# Fitting a minibinder to a mixed polar and aromatic surface

A surface that mixes charged side chains, aromatic rings, methionines and exposed backbone poses an awkward chemical problem. A binder has to cover the greasy patches while replacing the hydrogen bonds that polar groups lose when water is pushed aside. The target here, a nucleotide modification associated domain-containing protein from Oscillospiraceae, offered such a surface, spread over helices, strands and loops.

Target sequence: MVWESKKHVVPRLDYFENQGVMTGSKEFPRVDHMIDEFRYKLETVGESIKGYVWHGPYCYNYCRDNGQIKAEAEFPLTKEGTDEIFHWLEEMYTVMERESRVGN

Starting minibinder, 91 residues: GVVPVEAKLIKKVEYEQYTVYTYEFLDPKNKLFYLFVVIDENKNVNVMVLDKKGNEVGFAKSYYDEKGRLVVDIYLDHRLKPDDPLRATLN

This is the structural model for those sequences.
């Protein structure tokens, strides 16, 4: 279990319907967040929600401009879409946490 | 340690289930940045660190202190390694 619940991880649908943008993070176990960290961004684009994940500590704009975004995905702008985002974030955290160990 | 900064509230937009606050602050070299703070009805907080064009130029971590004040640690990309974060206490 990566998070105990979707609460605090993915905003409610109305935030996205209002064109909300959100960034979040989760520390990797025993890793200084100034070295590496799970980072994600969610934003409404047209009638979809786009998600991005990358390894910190730099921000989204830096990583995008330097080709360092790990993965991107697109989801329907619906309540069900926000559940899909949560599962996708859990999957990506699992993959990227394993990557943080290899850099050991 | 952290470097304290003063954050001035410049905009507040209320929605049915959350409120968006925009603060401005100066880094130690007097360069202007913004905190885009979203607080929902359950006190969940999301913070983005922006320049004047709305570009993300850093990252923020927030938490409530022992006195119930919202504290934001600000990690500007140009201040990473070896600098300490900036810290704003919001009310």

All structures and shifts in binding below were computed from modelled interfaces, not measured. Each variant was made from the best design so far, called the template, and compared with it.

## F59Y and K81I

Binder F59, on strand 5, rested against target G24, S25 and R39, while loop residue K81 only grazed target M34. Changing them to tyrosine and isoleucine was predicted to impair binding.

Y59 hydrogen-bonded to target H33 and lay against R39 and P57, and I81 brushed target Y58. The new hydrogen bond may not have repaid the ring's lost contacts, though either change could have been responsible. Neither was kept.

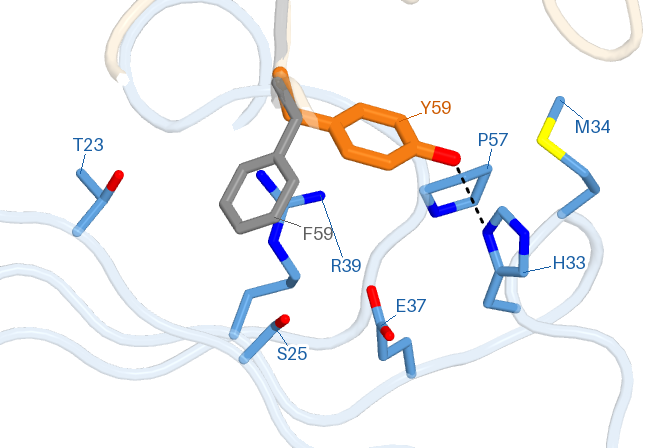
F59Y near target S25, H33, R39 and P57, with the old side chain in gray, the new one in orange and target residues in blue. Throughout, dashed lines are the polar contacts of just the one model drawn; the discussion ignores those that don't recur across predictions.

## E41A and D77A

Two acidic binder loop residues became alanine. E41 had formed a salt bridge with target R12, and D77 had nestled against target Y58 and C59, hydrogen-bonding to the latter's backbone. Predicted binding was severely impaired, and the template stood.

The variant could not be placed reliably on the target. Alanine can supply neither polar interaction, a plausible cause, but the two losses were not separated.

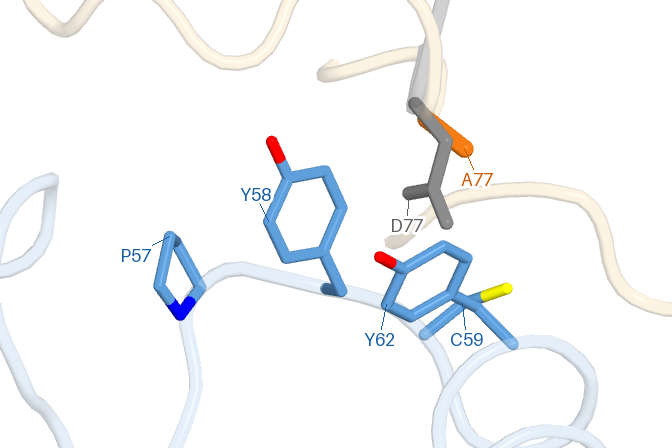
D77A beside target Y58 and C59, with the variant laid onto the template's pose.

## N46V and L80V

On binder strand 4, N46 touched target M22 and hydrogen-bonded to the backbone of T23. Binder loop residue L80 sat among target M34, P57 and Y58. Valine at both positions was predicted to impair binding and was not adopted.

The modelled arrangement was too uncertain to read contacts from. Valine lacks asparagine's amide and leucine's reach, and either shortfall might have mattered.

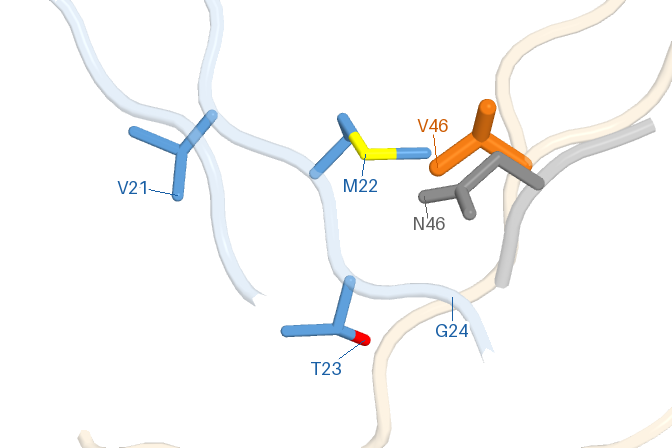
N46V alongside target V21, M22, T23 and G24.

## Q17H

Q17, in a binder loop, leaned on target R12 and hydrogen-bonded to it. Histidine here was predicted to improve binding greatly, and Q17H entered the template.

H17 still lay against target R12, without the hydrogen bond. A flat imidazole may stack well on arginine's guanidinium group, although the contacts alone did not explain so large a gain.

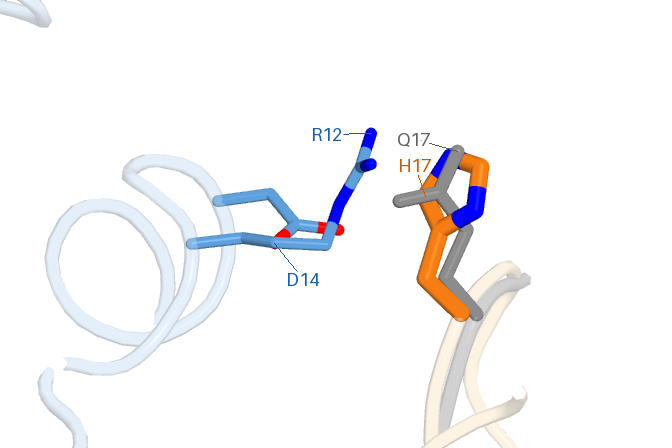
Q17H with target R12 and D14.

## M48F and E56S

This variant put phenylalanine at binder M48, which touched target V21 from strand 4, and serine at loop residue E56, which hydrogen-bonded to target T23 and paired with K41. The model predicted a large impairment of binding, so both changes were dropped.

No dependable complex emerged. A rigid ring might have crowded target V21, or the short, neutral serine might have left target K41 without a partner.

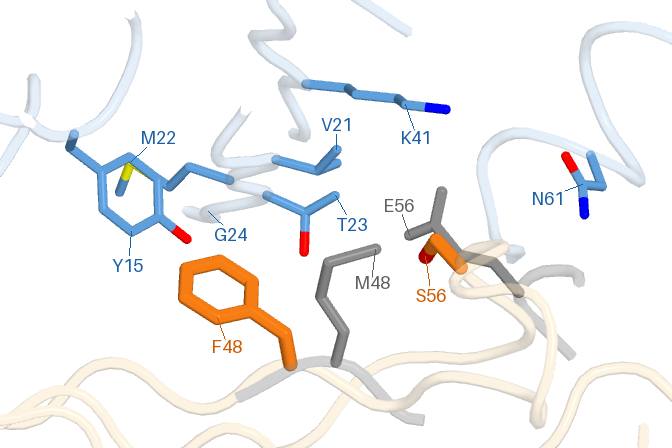
E56S and M48F near target V21, M22, T23 and K41.

## K61H

From strand 5, binder K61 hydrogen-bonded to target S25, lay along H33 and formed a salt bridge with E37. Swapping it for histidine was predicted to impair binding, and lysine stayed.

H61 still touched target H33 and made a hydrogen bond to E37, but the salt bridge and the link to S25 were gone. Being shorter and mostly uncharged, histidine probably could not serve all of lysine's partners.

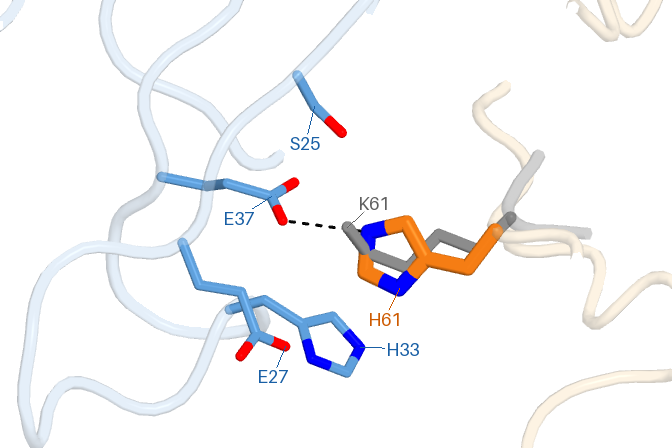
K61H among target S25, H33 and E37.

## F36G and E41G

Glycine replaced both binder F36, which skimmed target Y15 from strand 3, and E41, the partner of target R12. Together the changes impaired predicted binding and were discarded.

Neither glycine kept a lasting hold on the target. Binder N46 gained a hydrogen bond to the backbone of target V21, while binder N44 lost one to the backbone of target K7. Glycine adds flexibility and generally weakens strands, so the binder may have loosened locally.

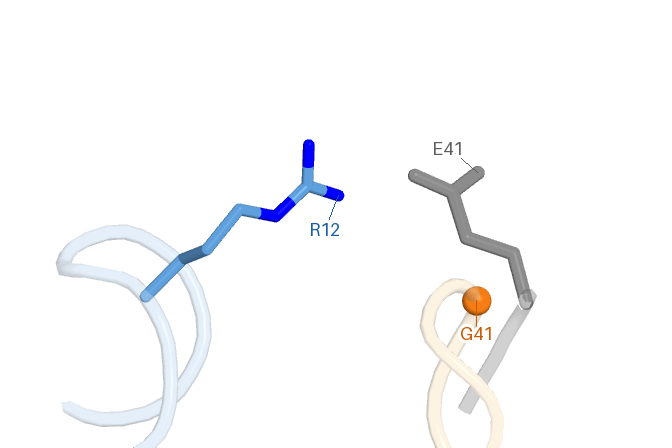
E41G opposite target R12.

## E56M

Binder E56, with its hydrogen bond to target T23 and salt bridge to K41, was changed alone to methionine. Binding was predicted to be sharply impaired, leaving the template as it was.

The model found no convincing way to seat this variant. Methionine offers length but no charge, which suggested that the carboxylate was important here.

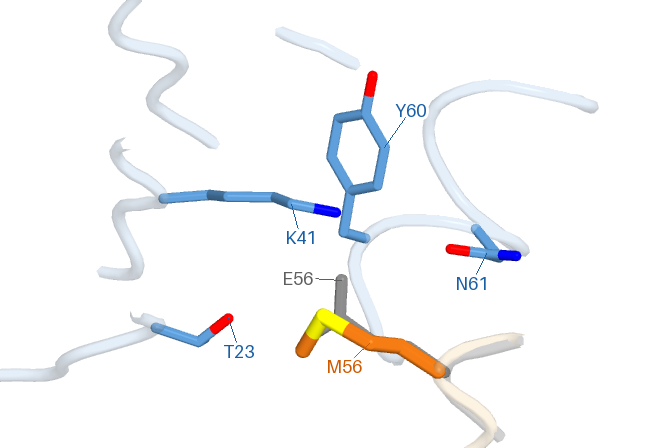
E56M near target T23, K41 and N61, with the variant superimposed on the template's pose.

## Y18V and L80K

Binder Y18, on strand 2, pressed against target Y15 and hydrogen-bonded to N18. It became valine, while binder L80, beside target M34, P57 and Y58, became lysine. The pair was predicted to impair binding heavily and went no further.

The binder's position was again uncertain. Removing the tyrosine and pushing a charge into a largely nonpolar patch could each have been costly.

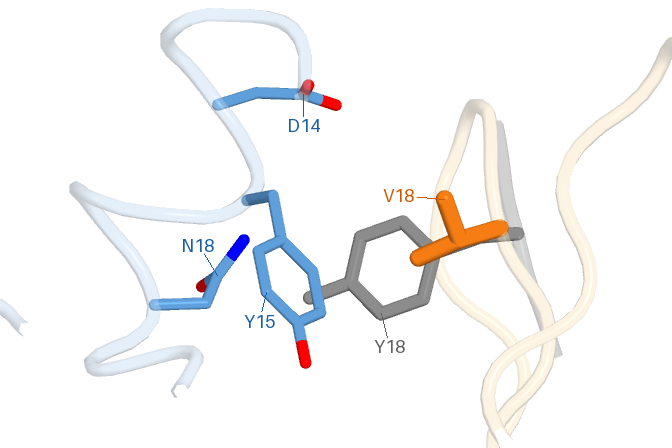
Y18V facing target D14, Y15 and N18.

## F36R and N42Y

Binder F36, in glancing contact with target Y15, became arginine, and loop residue N42, which had no consistent partner, became tyrosine. This combination was predicted to improve binding, and both changes joined Q17H in the template.

R36 hydrogen-bonded to target Y15 and the backbone of V21, while Y42 settled against target K7. Arginine is a far-reaching hydrogen bond donor, and aromatic rings sit well along lysine, so either could have supplied the gain.

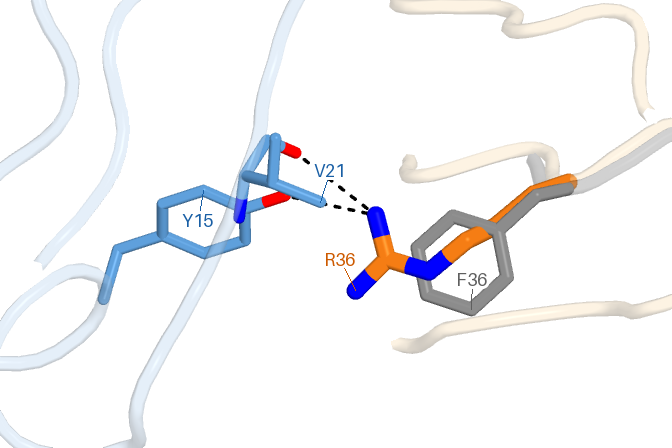
F36R next to target Y15 and V21.

## E41F

Phenylalanine took the place of binder E41, still salt-bridged to target R12. Predicted binding was essentially unchanged, and the template kept glutamate.

F41 made no persistent target contact, so the salt bridge appeared dispensable, perhaps because water competed for those charges. In hindsight, this pointed toward D77A and F36G in the earlier pairs, without proving either responsible.

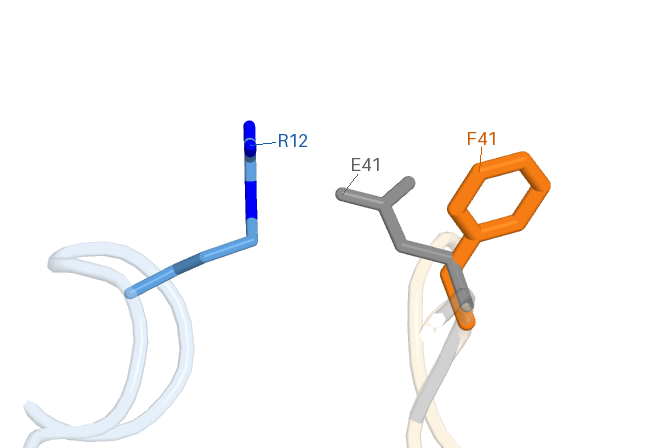
E41F beside target R12.

## R36A and K61R

Binder R36, hydrogen-bonded to target Y15 and V21, became alanine. Binder K61, which engaged target S25, H33 and E37, became arginine. The prediction was for greatly impaired binding, and neither change was retained.

A36 had no stable contact with the target. R61 kept the salt bridge to target E37 and both touched and hydrogen-bonded to H33, but lost S25, as histidine had. Positive charge alone may be insufficient at position 61, though the accompanying alanine clouded that reading.

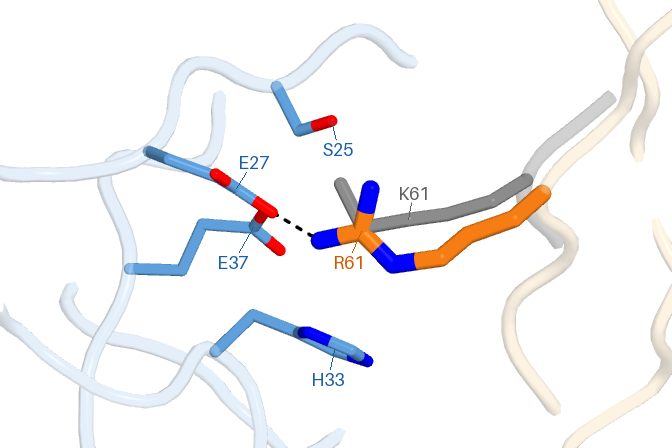
K61R with target S25, H33 and E37.

## N46I

Isoleucine was substituted for binder N46, the residue touching target M22 and bonded to the backbone of T23. It was predicted to impair binding, so asparagine remained.

I46 made nonpolar contact with target Y15 and M22 but gave up the backbone hydrogen bond. Binder R36 also lost its bonds to target Y15 and V21. As with the earlier valine, a branched hydrocarbon seemed a poor match for exposed backbone.

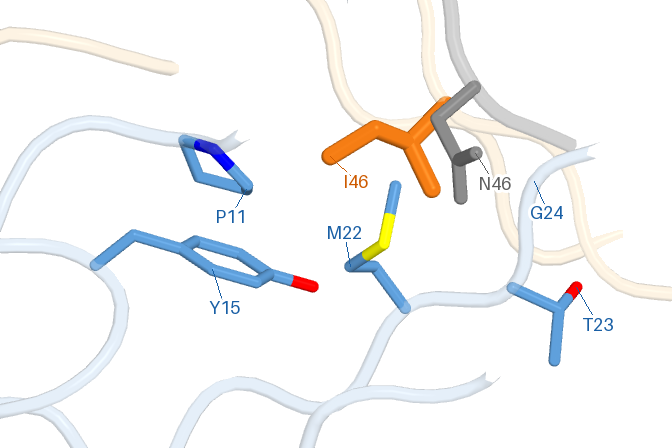
N46I near target Y15, M22 and T23.

## F59T

In the current template, binder F59 lay against target H33 and R39. A change to threonine improved predicted binding and was carried forward.

T59 touched target R39 and C59. Binder E56 gained contact with target C59 and N61 while losing its hydrogen bond to T23, and binder K61 came near the like charge of target R39. Threonine suits strands and is smaller than phenylalanine or tyrosine, so it may have allowed a closer fit that outweighed those costs.

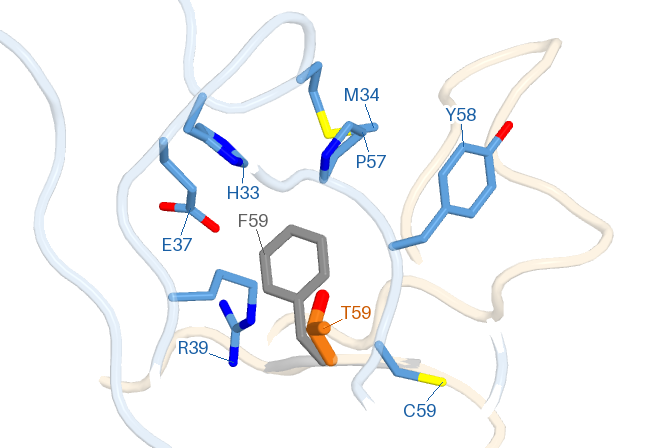
F59T among target H33, R39 and C59.

## Y18L

Binder Y18, resting on target Y15 and hydrogen-bonded to N18, was this time changed alone, to leucine. The variant was predicted to impair binding strongly and was set aside.

L18 preserved contact with target Y15 but offered N18 no hydrogen bond. Consistent with the valine variant, hydrophobic contact alone seemed inadequate, although the roles of ring and hydroxyl were not separated.

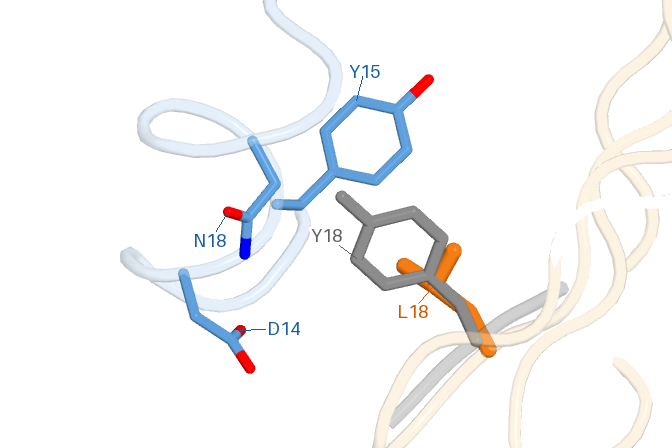
Y18L beside target Y15 and N18.

## E56D

Binder E56 now lay against target K41, C59 and N61, with its salt bridge to K41 intact. Shortening it to aspartate was predicted to impair binding, and glutamate was retained.

D56 lost the salt bridge and only brushed target T23, C59, Y60 and N61, while binder M48 picked up contact with target M22. Taken with the methionine and serine variants, this implied a need for both charge and reach.

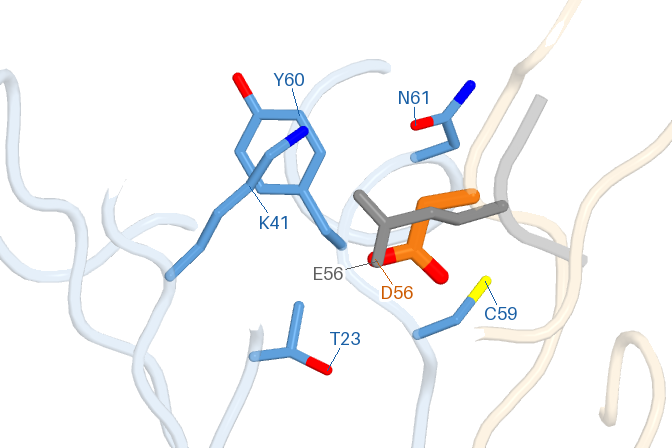
E56D near target T23, K41, C59 and N61.

## R36D

By this stage, binder R36 made only faint contact with target V21. Reversing its charge with aspartate left predicted binding about the same, and the template kept arginine.

D36 had no regular target partner, and binder E56 lost contact with target C59. Arginine apparently contributed little in this template, whatever it had offered earlier.

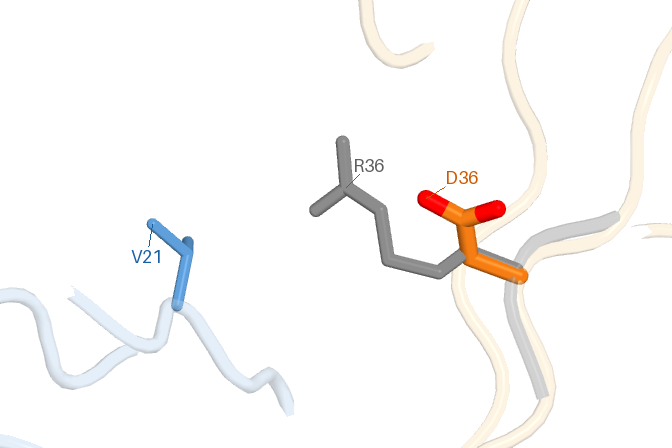
R36D opposite target V21.

## The final design: Q17H, F36R, N42Y and F59T

The best design carried these four changes and was predicted to bind far better than the starting one. Its interface was modelled with confidence, and binder H17 now also hydrogen-bonded to target D14.

Final sequence: GVVPVEAKLIKKVEYEHYTVYTYEFLDPKNKLFYLRVVIDEYKNVNVMVLDKKGNEVGTAKSYYDEKGRLVVDIYLDHRLKPDDPLRATLN

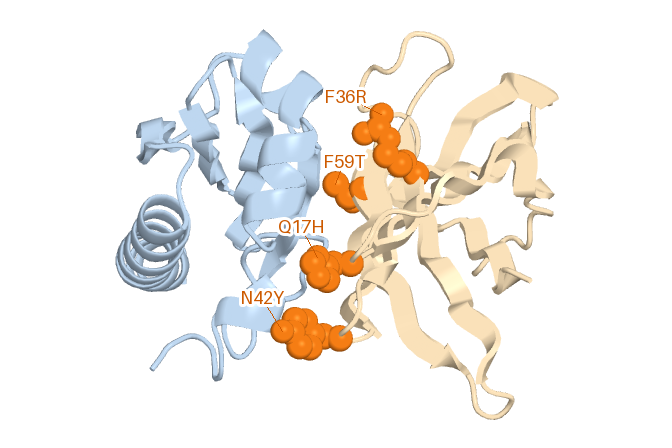
The final complex, with the target in pale blue, the binder in pale orange and side chains that differ from the start as orange spheres.

## What this target wants from a binder

The predictions favored polar side chains of particular length and shape. Single changes supported binder Y18 against target Y15 and N18, binder N46 at the backbone of target T23, binder E56 reaching target K41, and binder K61 between target S25 and E37. They also favored histidine at binder position 17, beside target R12, and a compact threonine over an aromatic ring at position 59.

Evidence from paired changes was less direct. It suggested keeping binder D77 at the backbone of target C59, a leucine at position 80 in the patch formed by target M34, P57 and Y58, and possibly a tyrosine at position 42 against target K7. Binder positions 36 and 41 each tolerated a very different side chain.

The models argued against trading the polar groups at binder positions 18, 46 and 56 for hydrophobic ones, and against assuming that a like-charged replacement will do. Here the favored side chain had both the chemistry to match its partner and the length to reach it.